Side-chain changes in a nanobody designed against an Emiliania huxleyi peptidylprolyl isomerase

The target was a peptidylprolyl isomerase from Emiliania huxleyi, a type of enzyme that interconverts cis and trans peptide bonds preceding proline.

Target sequence: GLTKRVVRAGTGECPSEGQSVEVHYTGSLADGSVFDSSRSRGKPIDFTLGMGEVIPGWDLGVSSMQVGEAAVLTIPPEFGYGSSGAGPIPPNATLTFEVELVS

Starting nanobody sequence: QVKLEESGGGLVQAGGSLRLSCAASGRTDKIYNMGWFRQTPGKERELVAAIERFFGATHYADSVKGRFTISRDNAKSTVYLQMNSLKPEDTAVYYCAAGLRRGEYDYWGPGTQVTVSS

This is the structural model for those sequences.
Amino acid sequence: GLTKRVVRAGTGECPSEGQSVEVHYTGSLADGSVFDSSRSRGKPIDFTLGMGEVIPGWDLGVSSMQVGEAAVLTIPPEFGYGSSGAGPIPPNATLTFEVELVS
Amino acid sequence: QVKLEESGGGLVQAGGSLRLSCAASGRTDKIYNMGWFRQTPGKERELVAAIERFFGATHYADSVKGRFTISRDNAKSTVYLQMNSLKPEDTAVYYCAAGLRRGEYDYWGPGTQVTVSS
């Protein structure tokens, strides 16, 4: 299922549903190949938490993070892109995201 | 409020190429999905290609995979559909669509005709 492994602890409360968050990430497939990274663009992404603007695994995973936390999310296909996949992401892919909640 | 305007449609011979553009205006900072649908008379609209705001995620109808490429220029709030190796069965009205959530399309352009002659 969906799992999170904390790499670096954050502080304070987790963000609430409806809150805008900024996240750095690197996403990779099971074979280790990177399909996308905000770090190569030099700028975190921002989105409104809990509103379906990202895959379900992100809404769930990021909602459990404190500001400053770095973690690895392992996202099974039912919380990602399912049996259909999407562009660089094959069908039934488990995704690995190294994430940092910047604010 | 999001407003969409398509351009780039027209008449092309089979085997040819066209590039469609769709410019979004209004509250474009919250657009998650952008995509292209097409419709022939008497049939339901079908998704042709879609692109999500994040992660490089794109989706294509099986009938266009390998021939069509969707891309997005977030700075210009514009999505493009590069259509190569066109076939007569690609003839349709092509609609740009946008939504605020994954898998949803709430805003629609007026459509642009693509006609592929044999």
């Amino acid at each position: 299922g969906l799992t999170k492994r904390v790499v670096r602890a954050g502080t304070g409360e987790c963000p609430s549903e409806g809150q805008s968050v900024e996240v750095h990430y690197t996403g990779s497939l099971a074979d280790g190949s990177v399909f996308d990274s905000s770090r190569s663009r030099g700028k975190p992404i921002d989105f409104t938490l809990g509103m379906g603007e990202v895959i379900p695994g992100w809404d769930l995973g990021v909602s459990s993070m404190q500001v400053g936390e770095a973690a690895v999310l392992t996202i099974p296909p039912e919380f990602g892109y399912g049996s259909s996949g999407a562009g660089p992401i094959p069908p039934n892919a488990t995704l690995t995201f190294e994430v940092e909640l910047v604010s | 409020q999001v407003k969409l305007e398509e351009s780039g449609g027209g008449l092309v011979q089979a085997g040819g190429s066209l590039r469609l553009s769709c410019a979004a205006s209004g509250r474009t900072d919250k657009i998650y999905n952008m995509g292209w649908f097409r419709q022939t008379p008497g049939k339901e609209r079908e998704l042709v290609a879609a692109i999500e705001r994040f992660f490089g995620a794109t989706h294509y109808a099986d009938s266009v995979k390998g021939r069509f490429t969707i891309s997005r220029d977030n700075a210009k709030s514009t999505v493009y559909l590069q259509m190569n190796s066109l076939k007569p069965e690609d003839t349709a009205v092509y609609y740009c669509a946008a939504g605020l959530r994954r898998g949803e399309y709430d805003y629609w352009g007026p459509g642009t005709q693509v006609t592929v002659s044999s």

The target site combined aromatic residues (Tyr25, Phe35, Phe47, Trp58, Tyr81, Phe97), aliphatic residues (Ile45, Val54, Ile55), acidic residues (Asp36, Asp46, Glu53) and a loop running from Gly85 to Pro88. All structures and binding effects described here were predicted by computation, and none is an experimental result. Numbering is sequential along each chain and follows no antibody scheme. Each variant was compared with the parent sequence, meaning the best design at that point.

1. F55S replaced a CDR2 phenylalanine that lay against target Tyr25, Trp58 and Phe97, its backbone hydrogen-bonded to Asp36. The predicted effect was negative. No reliable pose emerged, probably because a small, polar serine could not fill this aromatic pocket.

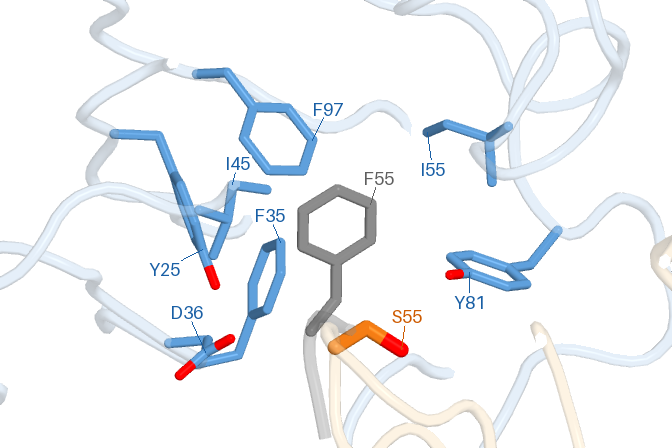
F55S laid onto the parent pose near target Tyr25, Phe35 and Phe97, with the old side chain gray, the new one orange and target residues blue. Dashes in these pictures mark polar contacts in a single prediction; the text goes by what most predictions agree on, which may be fewer bonds.

2. E52Y altered the CDR2 glutamate that hydrogen-bonded to target Tyr81. The variant was expected to be a weaker binder and could not be placed with confidence. A bulky phenol may have been unable to reproduce the carboxylate's bond.

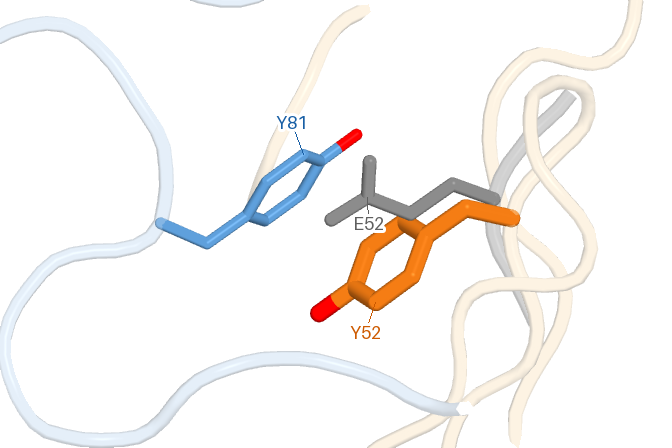
E52Y beside target Tyr81.

3. Binder Arg53, in CDR2, formed a salt bridge with target Asp46 and a hydrogen bond to its backbone. For R53N, the predicted effect was negative. The binding mode became uncertain, plausibly because asparagine lacks arginine's reach and charge.

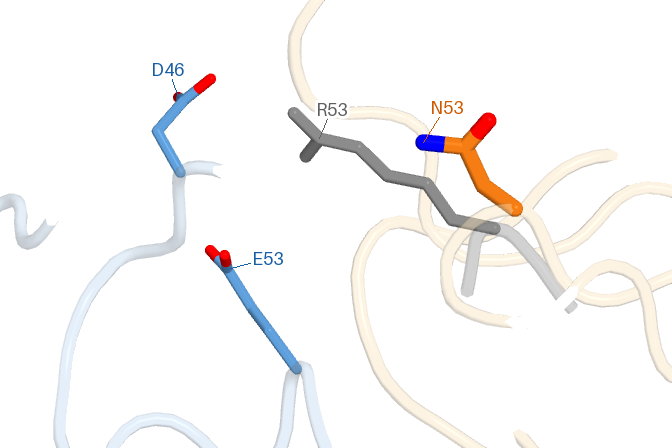
R53N with target Asp46 and Glu53.

4. H59W enlarged a CDR2 residue that rested on target Ala86. Weaker binding was predicted. The variant had no dependable pose, and the larger indole may have crowded the target loop.

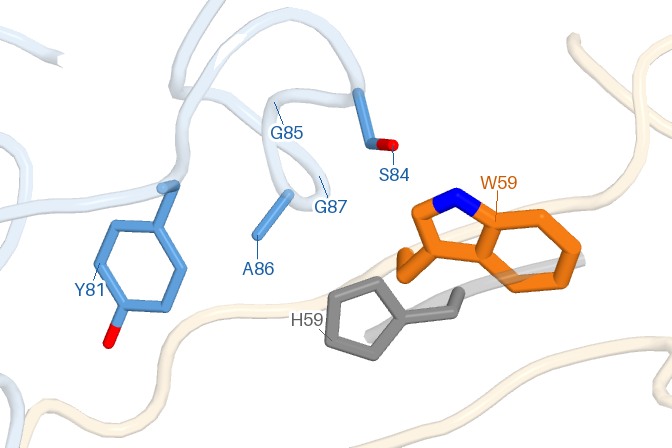
H59W near target Tyr81, Ala86 and Gly87.

5. F55K put lysine in place of the binder ring seated among target Tyr25, Trp58 and Phe97. This variant was expected to bind more weakly. Its placement was unresolved, consistent with the cost of burying a charge in a nonpolar pocket.

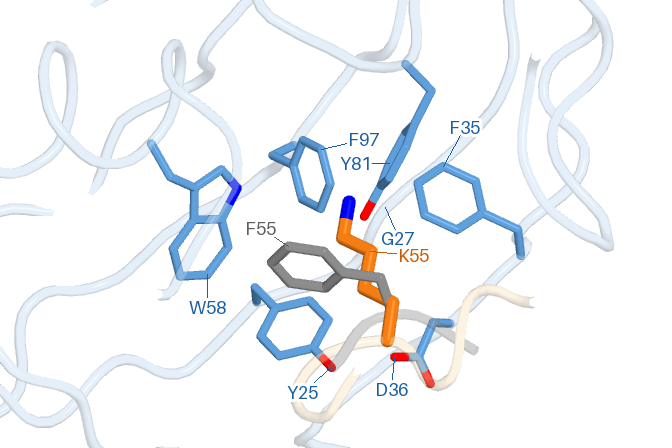
F55K laid onto the parent pose, with target Tyr25, Trp58 and Phe97.

6. T58D changed a CDR2 threonine whose backbone hydrogen-bonded to that of target Gly87. The predicted effect was negative, and no convincing complex formed. Aspartate has the same backbone groups, so that contact alone did not explain the result.

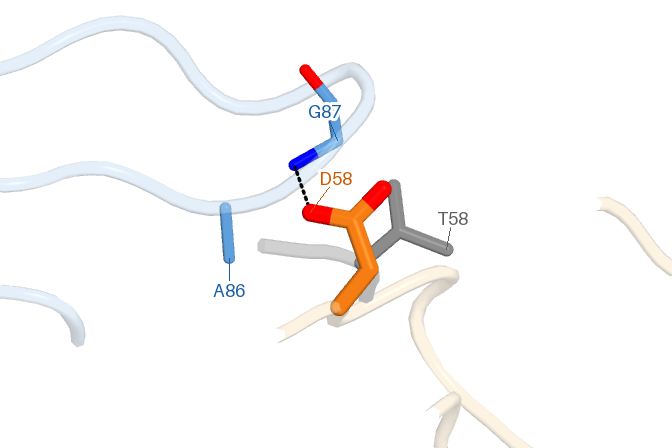
T58D beside target Ala86 and Gly87.

7. In CDR1, Y32R replaced a tyrosine that leaned on target Glu53 and hydrogen-bonded to its backbone. The variant was expected to be a stronger binder and became the parent sequence. Arg32 still lay against Glu53 and now formed a salt bridge with it, suggesting a benefit from complementary charge. Elsewhere, binder Phe55 gained contact with target Val54, while binder Arg53 lost its salt bridge to Asp46.

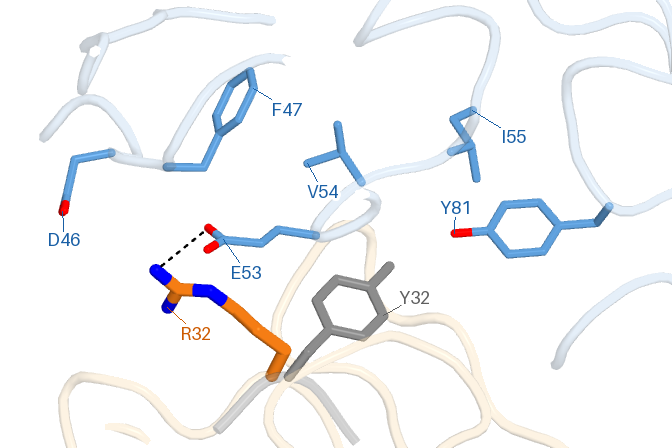
Y32R with target Asp46, Glu53 and Val54.

8. T58A trimmed the binder threonine whose main chain paired with target Gly87. A weaker binder was predicted, with no trustworthy pose. Since neither alanine nor aspartate substituted well, threonine's branched side chain may have helped hold the local backbone in shape.

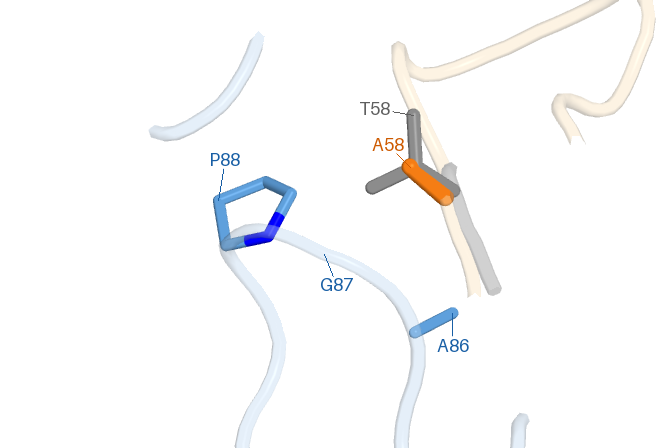
T58A near target Ala86, Gly87 and Pro88.

9. F55Y added a hydroxyl to the binder ring that now contacted target Tyr25, Val54, Trp58 and Phe97. The predicted effect was negative. The pose was uncertain even with the ring retained, suggesting that the pocket had little room for an extra polar group.

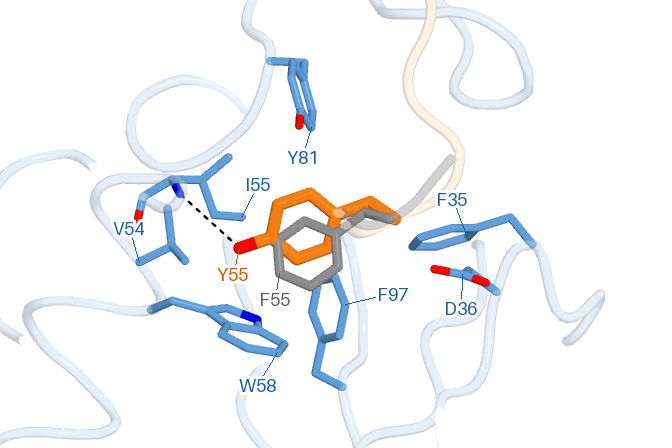
F55Y among target Val54, Trp58 and Phe97.

10. Binder Arg102, in CDR3, lay across target Glu53, Val54 and Ile55. R102Y was expected to be a much weaker binder. No confident arrangement was found. A rigid, neutral ring probably could not replace a flexible chain carrying positive charge near Glu53.

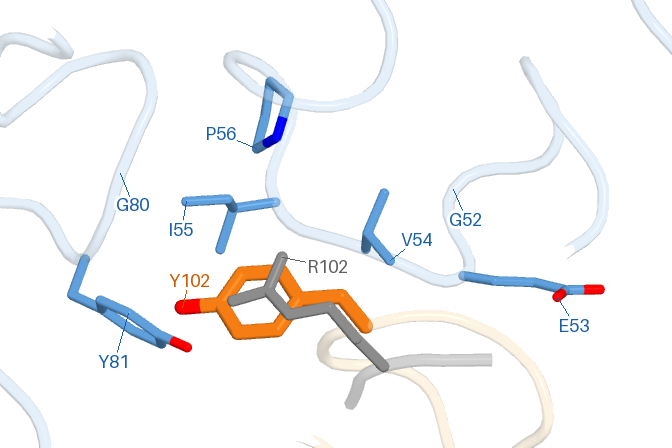
R102Y with target Glu53, Val54 and Ile55.

11. G56N introduced a side chain at a CDR2 glycine that only grazed target Asp36 and Pro88. The predicted effect was positive, and the change was carried forward alongside Y32R. Asn56 hydrogen-bonded to Asp36 and to the backbone of target Phe35, so its amide probably made use of polar partners that glycine had left unengaged.

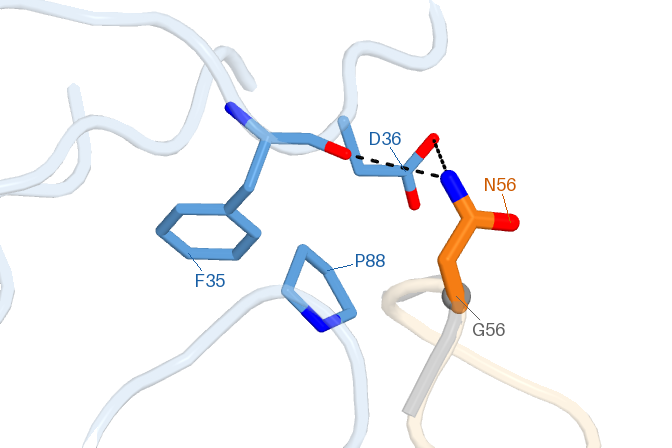
G56N near target Phe35, Asp36 and Pro88.

12. I31E placed an acid at a CDR1 position with no persistent target contact. The variant was expected to be a much stronger binder and became the parent sequence. Glu31 made no lasting contact either, but binder Arg53 bonded to the backbone of target Asp46 and formed a salt bridge with target Glu53, which binder Arg32 no longer touched. An indirect effect on the loops was possible, although the contacts did not account for the size of the gain.

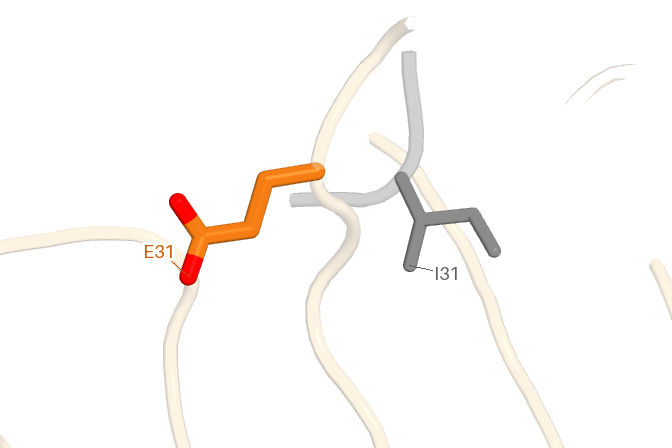
I31E with the old binder laid onto the new pose and no target residue close enough to be drawn.

13. F54G removed a CDR2 ring that covered target Ile45, Phe47 and Val54. The predicted effect was negative. Gly54 merely brushed target Tyr25, Asp36 and Ile45. Binder Lys30 gained packing against Asp46, a hydrogen bond to Thr48 and a salt bridge with Glu53, but these apparently did not offset the lost hydrophobic contact.

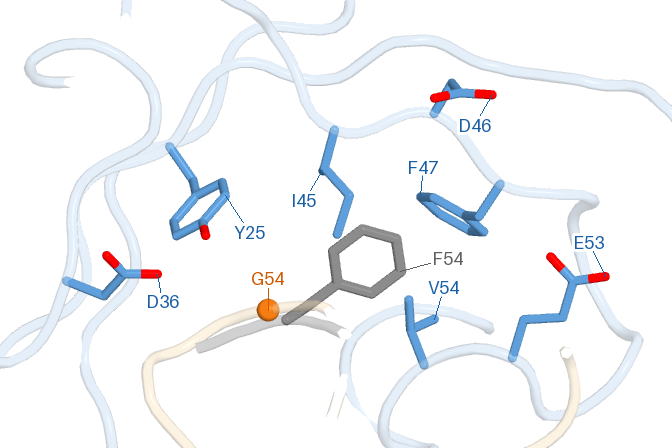
F54G with target Ile45, Phe47 and Val54.

14. E52L exchanged the binder glutamate bonded to target Tyr81 for a nonpolar residue. Much weaker binding was predicted. Leu52 scarcely reached Tyr81, and binder Arg102 lost its packing on target Glu53, although binder Phe55 picked up target Phe35 and Tyr81. Together with E52Y, this suggested that the carboxylate's hydrogen bond mattered.

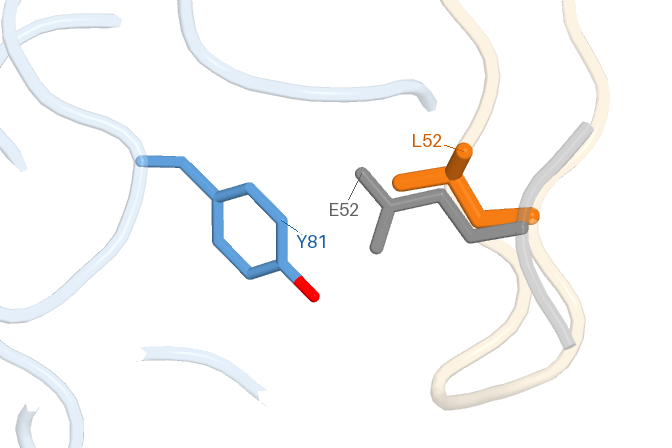
E52L beside target Tyr81.

15. N56D converted to an acid the binder amide that, in this parent, hydrogen-bonded to the backbone of target Phe35. The variant was expected to be a weaker binder. Asp56 sat close to the like-charged target Asp36, so repulsion and the loss of a hydrogen-bond donor were likely causes.

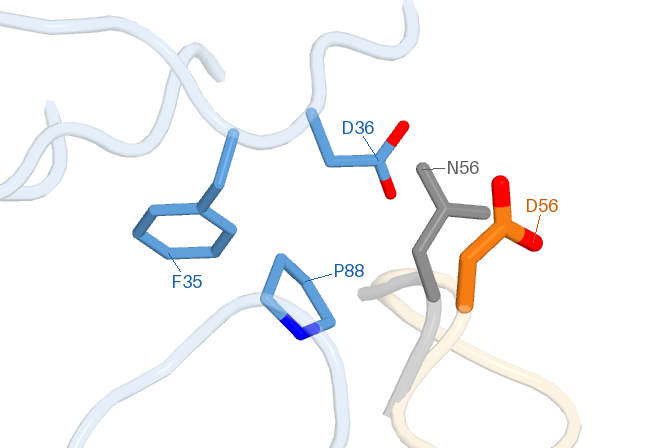
N56D near target Phe35 and Asp36.

16. F54V put a smaller hydrophobic residue in place of the binder ring on target Ile45, Phe47 and Val54. The predicted effect was negative. The valine kept contact with target Ile45 and Val54 but missed Phe47, suggesting, as with glycine, that size mattered. Binder Phe55 and Asn56 lost their hydrogen bonds to the target, although Phe55 gained packing on Phe35 and Asp36, and binder Lys30 formed a salt bridge with target Glu53.

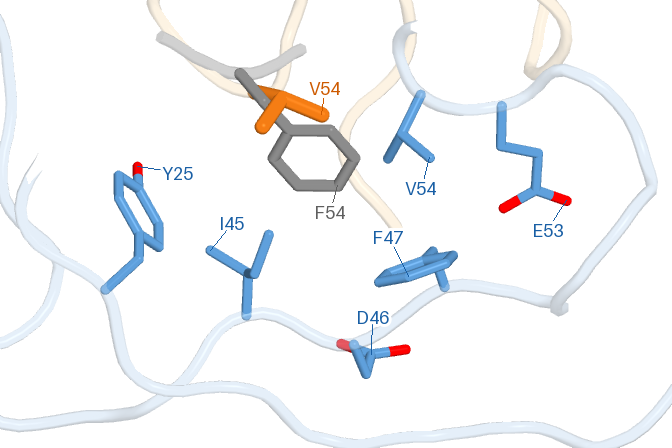
F54V with target Ile45, Phe47 and Val54.

The best design overall was variant 12, which carried I31E, Y32R and G56N. It had a confidently modelled interface and was expected to be a much stronger binder than the starting nanobody.

Final sequence: QVKLEESGGGLVQAGGSLRLSCAASGRTDKERNMGWFRQTPGKERELVAAIERFFNATHYADSVKGRFTISRDNAKSTVYLQMNSLKPEDTAVYYCAAGLRRGEYDYWGPGTQVTVSS

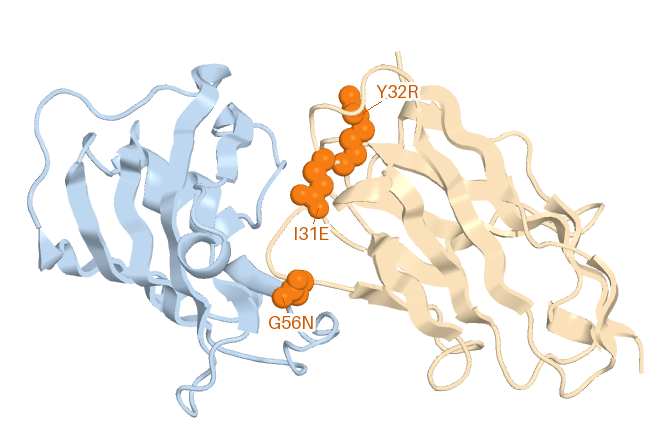
The final complex, with the target pale blue, the binder pale orange and the side chains changed by I31E, Y32R and G56N as orange spheres.

For this target, the predictions favored an interface carried mainly by CDR2. Binder Phe55 occupied the pocket of target Tyr25, Trp58 and Phe97, while binder Phe54 covered Ile45, Phe47 and Val54. Around these rings, the preferred binder residues were glutamate at 52 for target Tyr81, a neutral amide at 56 for the Phe35 backbone, and threonine at 58 and histidine at 59 along the Ala86–Gly87 loop. Long, basic side chains at binder positions 53 and 102 suited the surface around target Glu53. Binder Arg101 also contacted target Met51 but was never varied. In CDR1, Arg32 and Glu31 were favored, although neither held a steady target contact in the final model.

The predictions argued against smaller residues at binder position 54, polar or charged groups at 55, and an acid at 56 beside target Asp36. They also disfavored giving up the charge at 52, 53 or 102, replacing the threonine at 58, and adding bulk at 59.